Mutations at the interface between a minibinder and a GreA/GreB protein

The surface covered by this binder runs from a helical face of the target, across two loops, to a group of strands, and it mixes charged, polar and nonpolar side chains. The target is a transcription elongation factor GreA/GreB C-terminal domain-containing protein from Bdellovibrionales, and the binder is a helical protein of 64 residues. All structures and binding effects here, however plausible, are computed rather than measured.

Target sequence: MDKLKFIEHVRSQLLKDMAVLKEAARATAEAATHEESKPENEYDTRGLEASYLAGAQSKRIVETEELLVIYKHLEPKMFGPNDPISATALVQVELNDKKMFFFLMPKGGGLNIDFEGQRIQTITPNSPLGEALLGLKVGQVAIVEKGDQVLEYEILSVQ

Starting binder sequence: GLEDLRNYKSPYDLAMKIKNFMKQNPSEEEVEELKEIIEEAGVEDDEEDEEYLKGIVEFYESLQ

This is the structural model for those sequences.
């Protein structure tokens, strides 16, 4: 798998996501101007919903713009099996006989990218799994406790 | 349906799916299943994103 091509693919997806986000925010803003007056009763929530959604969309636009800058200048590190996992690691793990790919970044977790027939999820140390992976090596097990579950991710490869 | 939420592309995509689901006035059982899906995603998703997703559910619950 070519990490530089993967990174460029993520940038392409972020550009598409940005366009969708900006159009959705424009539409929400138009709806909100229709509902600027106070609700006629305590159960009329259309103005509250529009205001809440606009805030969320603005936040995502800012975050996506930041990610586009990060990915534009990204120089990925190359990892061998004895290298501790850190930012820009492309990690393959196994949980309950299912293999998964994660791309570790300081920001921008939760993106599910289809690339060269593989599903790759971006992840950060601010997630339980990302925190557990940081500093581990091939052959080690990342242990995550979430609710009543203990999840054991075996690290199969790092690139 | 609820299984479609597991096939999200981004935290924003998941947030929009959750919003649309909550607007359909789901049953209490369906909302609990949704909360489980959010917690599953929270294993891999950033803590800030998980809290945001939970906030959407709480917002719509407060309107019910």
């Amino acid at each position: 798998m070519d990490k530089l091509k993967f990174i460029e693919h993520v940038r392409s997806q972020l550009l598409k996501d940005m366009a969708v986000l900006k159009e959705a925010a424009r539409a929400t803003a138009e709806a909100a101007t229709h509902e600027e007056s106070k609700p006629e009763n305590e159960y009329d929530t259309r103005g509250l919903e529009a205001s809440y959604l606009a805030g969320a969309q603005s936040k995502r636009i800012v975050e996506t713009e930041e990610l586009l800058v990060i990915y534009k200048h990204l120089e990925p590190k190359m990892f061998g099996p004895n290298d501790p996992i850190s930012a820009t690691a492309l990690v393959q793990v196994e949980l309950n006989d299912k293999k998964m790919f994660f791309f570790l970044m300081p920001k921008g977790g939760g993106l599910n990218i289809d690339f060269e027939g593989q599903r790759i999820q971006t992840i950060t140390p601010n997630s339980p799994l990302g925190e557990a992976l940081l500093g581990l090596k091939v052959g080690q097990v990342a242990i995550v406790e979430k609710g009543d579950q203990v999840l054991e991710y075996e690290i199969l490869s790092v690139q | 349906g609820l299984e479609d939420l597991r096939n999200y592309k981004s935290p924003y995509d998941l947030a929009m799916k959750i919003k649309n689901f909550m607007k359909q006035n789901p049953s209490e059982e369906e909302v609990e299943e949704l909360k489980e899906i959010i917690e599953e995603a929270g294993v891999e998703d950033d803590e800030e994103d998980e809290e945001y997703l939970k906030g959407i559910v709480e917002f719509y619950e407060s309107l019910q």

Each design is made from, and compared with, the baseline: the best design so far, beginning with the starting sequence. Mutations always refer to the binder.

Design 1. D49N leaves predicted binding about the same. In binder helix 4, D49 forms a salt bridge with target R60, whereas the neutral asparagine only grazes target R60 and G109. Nearby hydrogen bonds to target Q121, T124 and N126 also disappear. The contacts do not explain why these losses cost so little, and the baseline keeps D49.

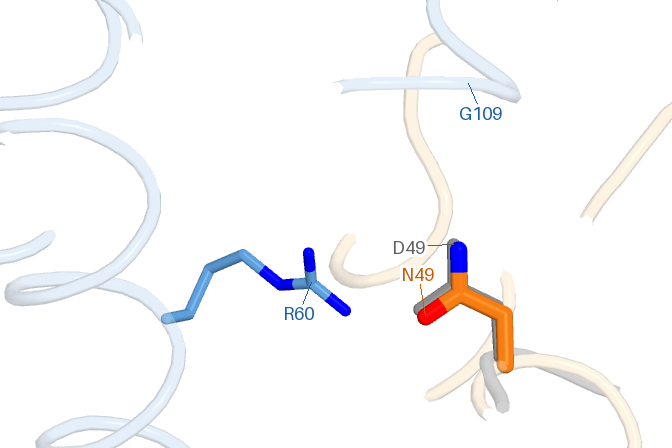
D49N, with the old side chain in gray, the new one in orange, and target R60 and G109 in blue. Dashes in these pictures mark polar contacts in a single prediction; the text goes by what most predictions agree on, which may be fewer bonds.

Design 2. Y12D/D46N is expected to be a weaker binder. In the baseline, binder Y12 lies against target L21, Q57 and R60 and hydrogen-bonds to that glutamine, while binder D46 hydrogen-bonds to target T124. The variant has no reliable bound structure, so its contacts are unknown. Losing the aromatic ring or the loop's charge could each be responsible.

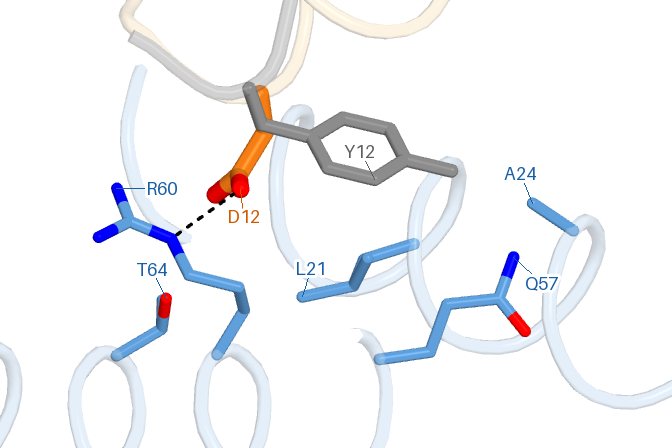
Y12D beside target L21, Q57 and R60.

Design 3. P11Y/V43G is predicted to impair binding severely. Binder P11 rests on target G110, and binder V43 sits against target K146 and L151 while making a backbone hydrogen bond to target L129. One mutation adds bulk and the other removes it, but this design cannot separate their effects, and its placement on the target is uncertain.

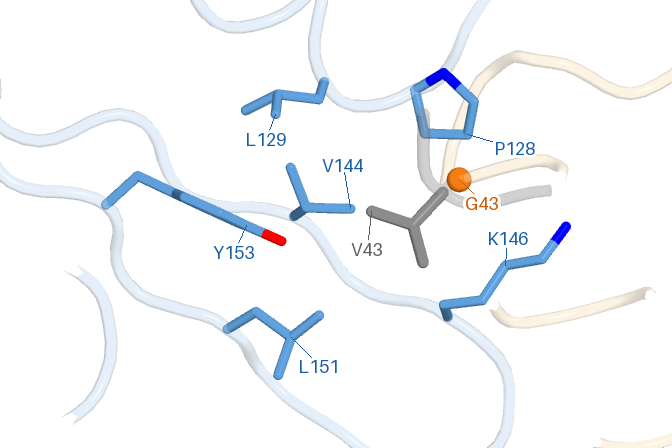
V43G laid onto the baseline pose, near target L129, K146 and L151.

Design 4. With V43F, predicted binding is much weaker. The valine in binder helix 3 lies close enough to the target for their backbones to pair. A phenyl ring probably cannot fit without pushing the chains apart, although no dependable model of the variant is available to show this.

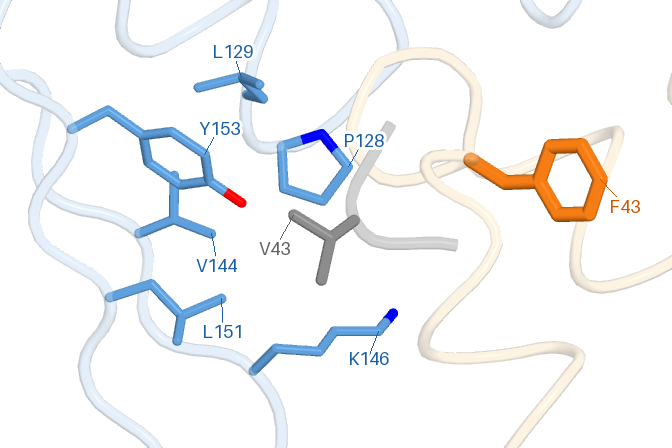
V43F laid onto the baseline pose, among target L129, V144, K146 and L151.

Design 5. L63F is predicted to impair binding. Near the end of binder helix 4, the leucine touches target T45, but the phenylalanine cannot be placed with confidence. Both side chains are nonpolar, which suggests that the difficulty lies in size or shape.

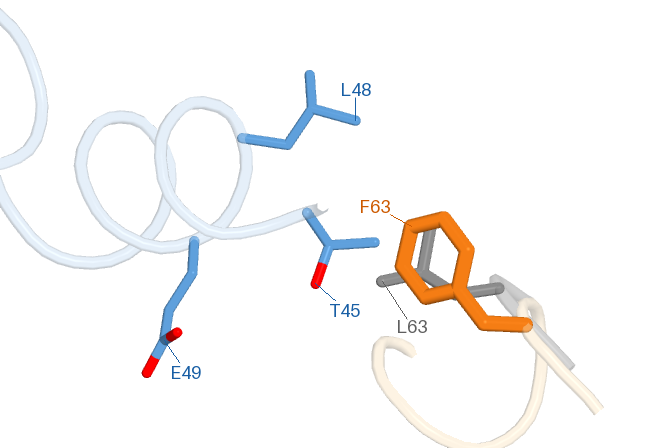
L63F beside target T45, L48 and E49.

Design 6. V43G alone is expected to give a much weaker binder. Glycine can still form a backbone hydrogen bond, but it has no side chain to lay against target K146 and L151, and it tends to loosen helices. The new contacts are uncertain. Together with V43F, the result suggests a site that needs filling but has little room to spare.

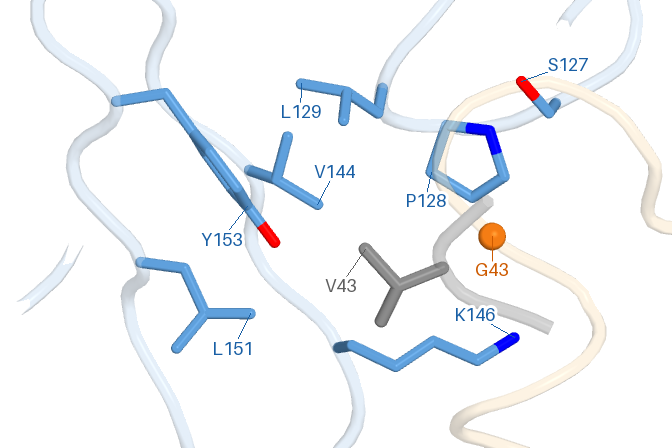
V43G laid onto the baseline pose, with target L129, K146, L151 and Y153.

Design 7. Y8N makes predicted binding much weaker. Binder Y8, in a loop, has a backbone hydrogen bond with target N112, and the variant settles into no clear binding mode. That bond alone does not explain the loss. Perhaps the ring helps to hold the loop in position.

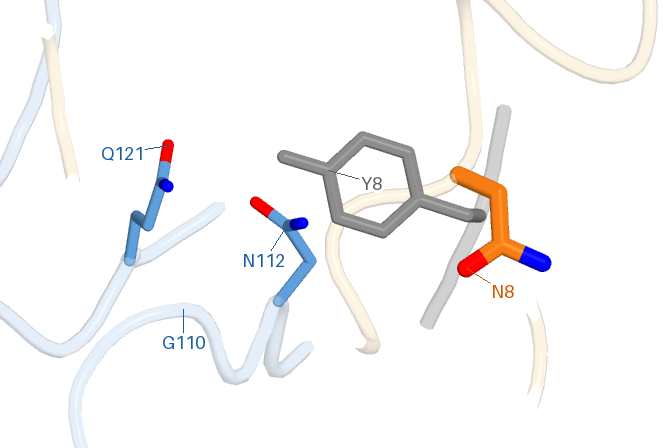
Y8N laid onto the baseline pose, near target G110, N112 and Q121.

Design 8. S10Y is predicted to impair binding greatly. The serine, in the same binder loop, only brushes target G110 and L111. Where the tyrosine would sit is unresolved, but it may be too large for the gap. A residue that makes little contact can still be restricted in size.

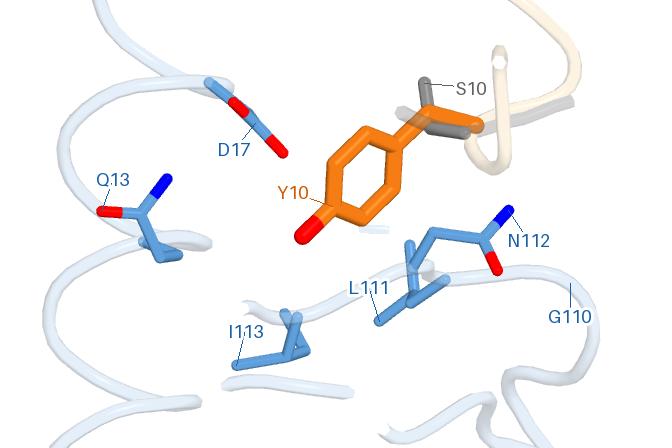
S10Y laid onto the baseline pose, near target D17, G110 and L111.

Design 9. For E48V, predicted binding is much weaker. Binder E48 forms a salt bridge with target K59, though it also lies near the like charge of target E63. Valine removes both attraction and repulsion, and the resulting complex is poorly defined. The lost salt bridge may dominate, or the branched side chain may unsettle the start of binder helix 4.

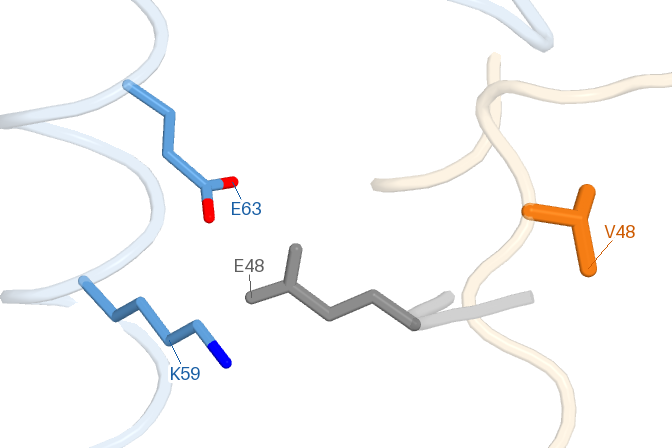
E48V laid onto the baseline pose, beside target K59 and E63.

Design 10. D46Y/L63V is expected to be a far weaker binder. It replaces the small aspartate that fits against target T124 and N126 with a bulky ring, and shortens the side chain that reaches target T45. No trustworthy structure emerges, and neither mutation can be assigned the loss alone.

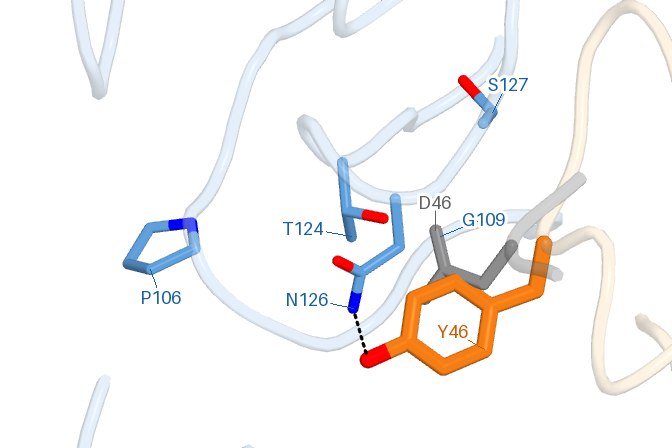
D46Y beside target T124, N126 and S127.

Design 11. Y12Q weakens predicted binding. Glutamine could in principle still hydrogen-bond to target Q57, though its contacts cannot be established. Like the aspartate in design 2, it lacks a broad ring to cover target L21 and R60, so packing is probably an important part of what tyrosine supplies.

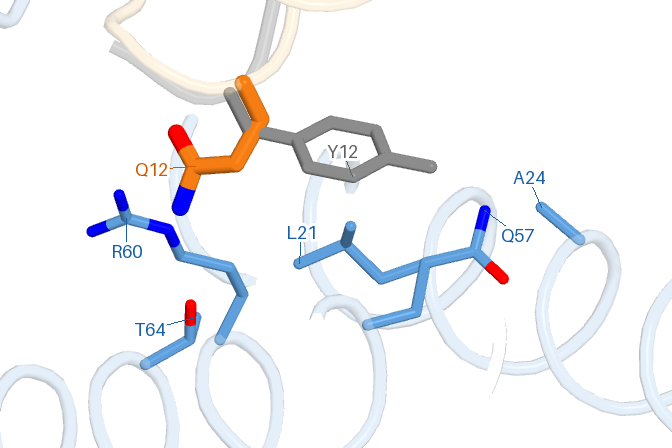
Y12Q among target L21, A24, Q57 and R60.

Design 12. P11Y on its own is predicted to impair binding severely. The proline in binder helix 2 lies against target G110, where the absence of a side chain allows a close approach. The variant's position is uncertain, but tyrosine plausibly crowds this spot and gives up proline's rigidity. Each half of design 3 is thus enough for a large predicted loss.

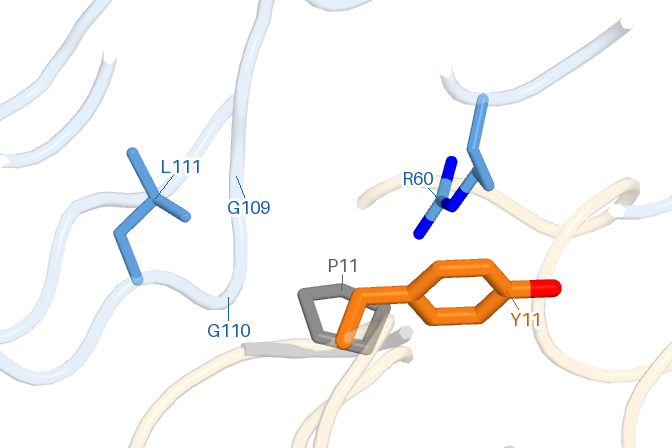
P11Y laid onto the baseline pose, near target G109, G110 and L111.

Design 13. With D46P, the design is expected to be a much weaker binder. Proline cannot reproduce the aspartate's hydrogen bond to target T124, and it constrains the loop between binder helices 3 and 4. Either effect could matter, and the modelled complex is too uncertain to distinguish them. The starting sequence is still the baseline.

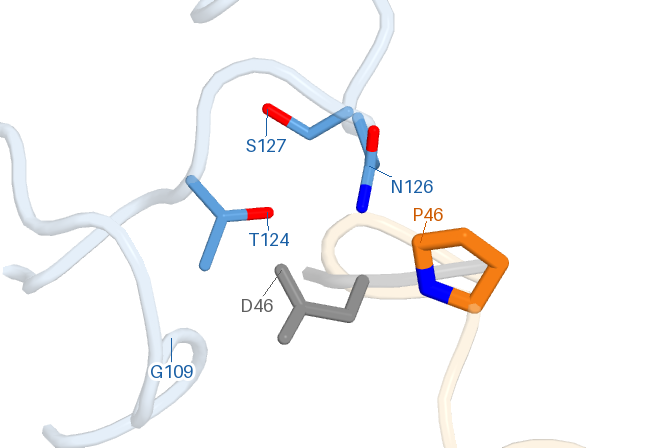
D46P beside target G109, T124 and N126.

Design 14. E47R is predicted to improve binding greatly. The glutamate makes a backbone hydrogen bond with target N126. Arginine keeps that bond, lies against target P128 and forms a salt bridge with target E131. The gain probably comes from offering this acidic neighbor a long, positively charged side chain in place of another acid. This design becomes the baseline.

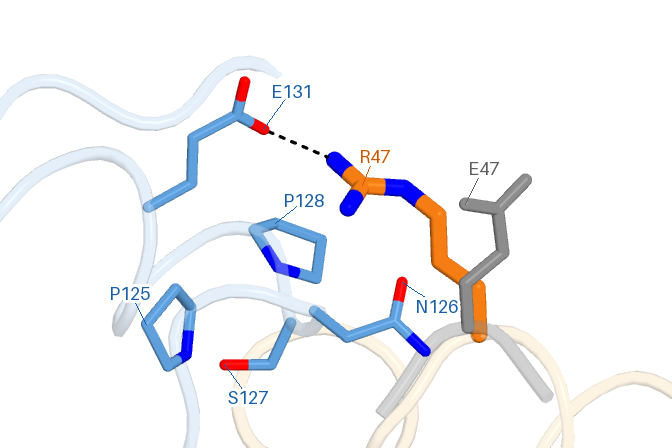
E47R beside target N126, P128 and E131.

Design 15. Adding E39Y makes predicted binding much weaker. In the baseline, E39 of binder helix 3 rests against target K146. Tyrosine, whose contacts remain unresolved, is bulkier and lacks a negative charge to complement the lysine, either of which may account for the loss. The baseline keeps E39.

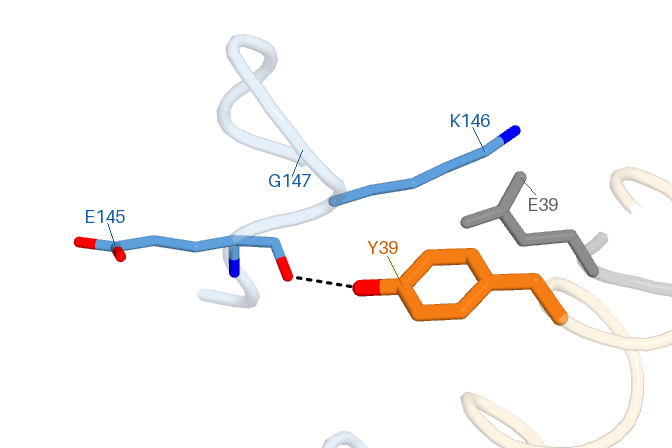
E39Y near target E145, K146 and G147.

Design 16. S10T is expected to give a weaker binder. Serine lightly touches target D17, G110 and L111, whereas threonine packs against that leucine. Elsewhere, binder M16 meets target L53, and binder E48 gains a hydrogen bond to target N126 and is no longer close to target E63. These apparently favorable changes do not explain the outcome, although S10Y also suggests that added bulk is unwelcome. Serine stays.

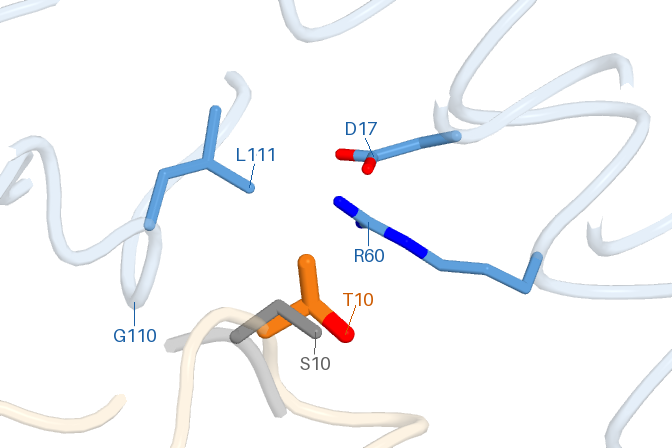
S10T near target D17, G110 and L111.

Design 17. With E44F/Y52E, predicted binding is stronger. Binder E44 lies against target F102 and Q121. Phenylalanine instead contacts target M100, F102, L129 and Y153, a largely nonpolar patch that should suit a ring better than a carboxylate, and it keeps the backbone hydrogen bond to target S127. Y52E trades packing against target A56 for a salt bridge with target K59. Either mutation or both may supply the gain, and both enter the baseline.

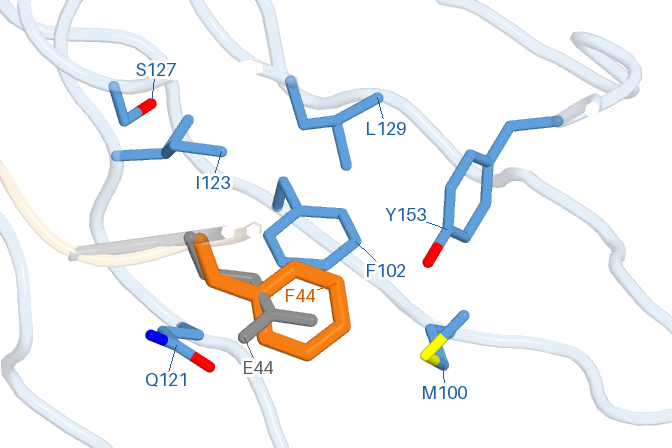
E44F among target M100, F102, L129 and Y153.

Design 18. D45L is predicted to improve binding. The aspartate's hydrogen bond to target Q121 is lost, and leucine only skims the surrounding surface. However, binder Y8 now hydrogen-bonds to target Q121, and binder F44 packs against the same glutamine while losing its backbone bond to target S127. The benefit may therefore be indirect, arising from rearranged neighbors. The mutation is kept.

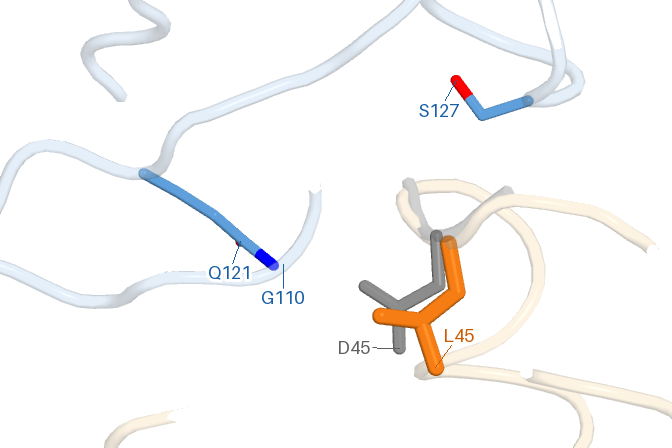
D45L near target G110, Q121 and S127.

The best design overall is design 18, which carries E44F/D45L/E47R/Y52E and is expected to be a much stronger binder than the starting sequence. Its interface is modelled with confidence, and in it binder E52 pairs with target R60 rather than K59.

Final binder sequence: GLEDLRNYKSPYDLAMKIKNFMKQNPSEEEVEELKEIIEEAGVFLDREDEEELKGIVEFYESLQ

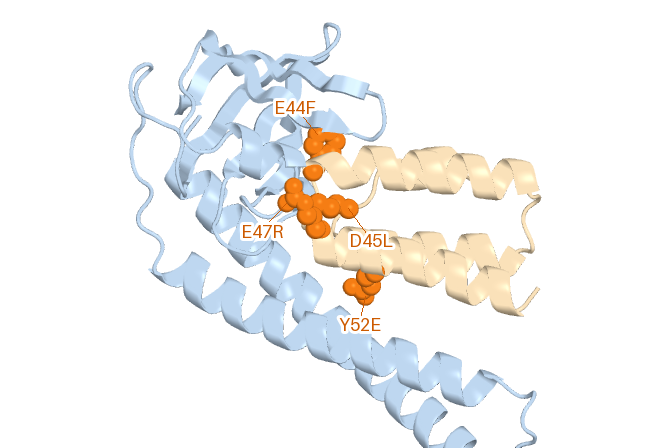
The final complex, with the target in pale blue, the binder in pale orange and the E44F/D45L/E47R/Y52E side chains as orange spheres.

Against this target, the predictions favor an interface centered on binder positions 43 to 47. They favor a compact valine at 43, an aspartate at 46 to hydrogen-bond with target T124, and an arginine at 47 to reach target E131. Leucine is preferred to aspartate at 45. An aromatic ring at 44, on the patch around target F102, is favored in combination with a glutamate at binder position 52.

Elsewhere on the binder, they favor tyrosines at 8 and 12, the small S10 and P11 against the target's G110 and L111, and leucine at 63. Acidic side chains suit the positions facing target K59, R60 and K146, although the charge at binder position 49 appears dispensable. The changes to avoid, by these predictions, are added bulk at binder positions 10, 11, 43 and 63, glycine at 43, proline at 46, loss of the rings at 8 and 12, and hydrophobic replacements for the glutamates at 39 and 48.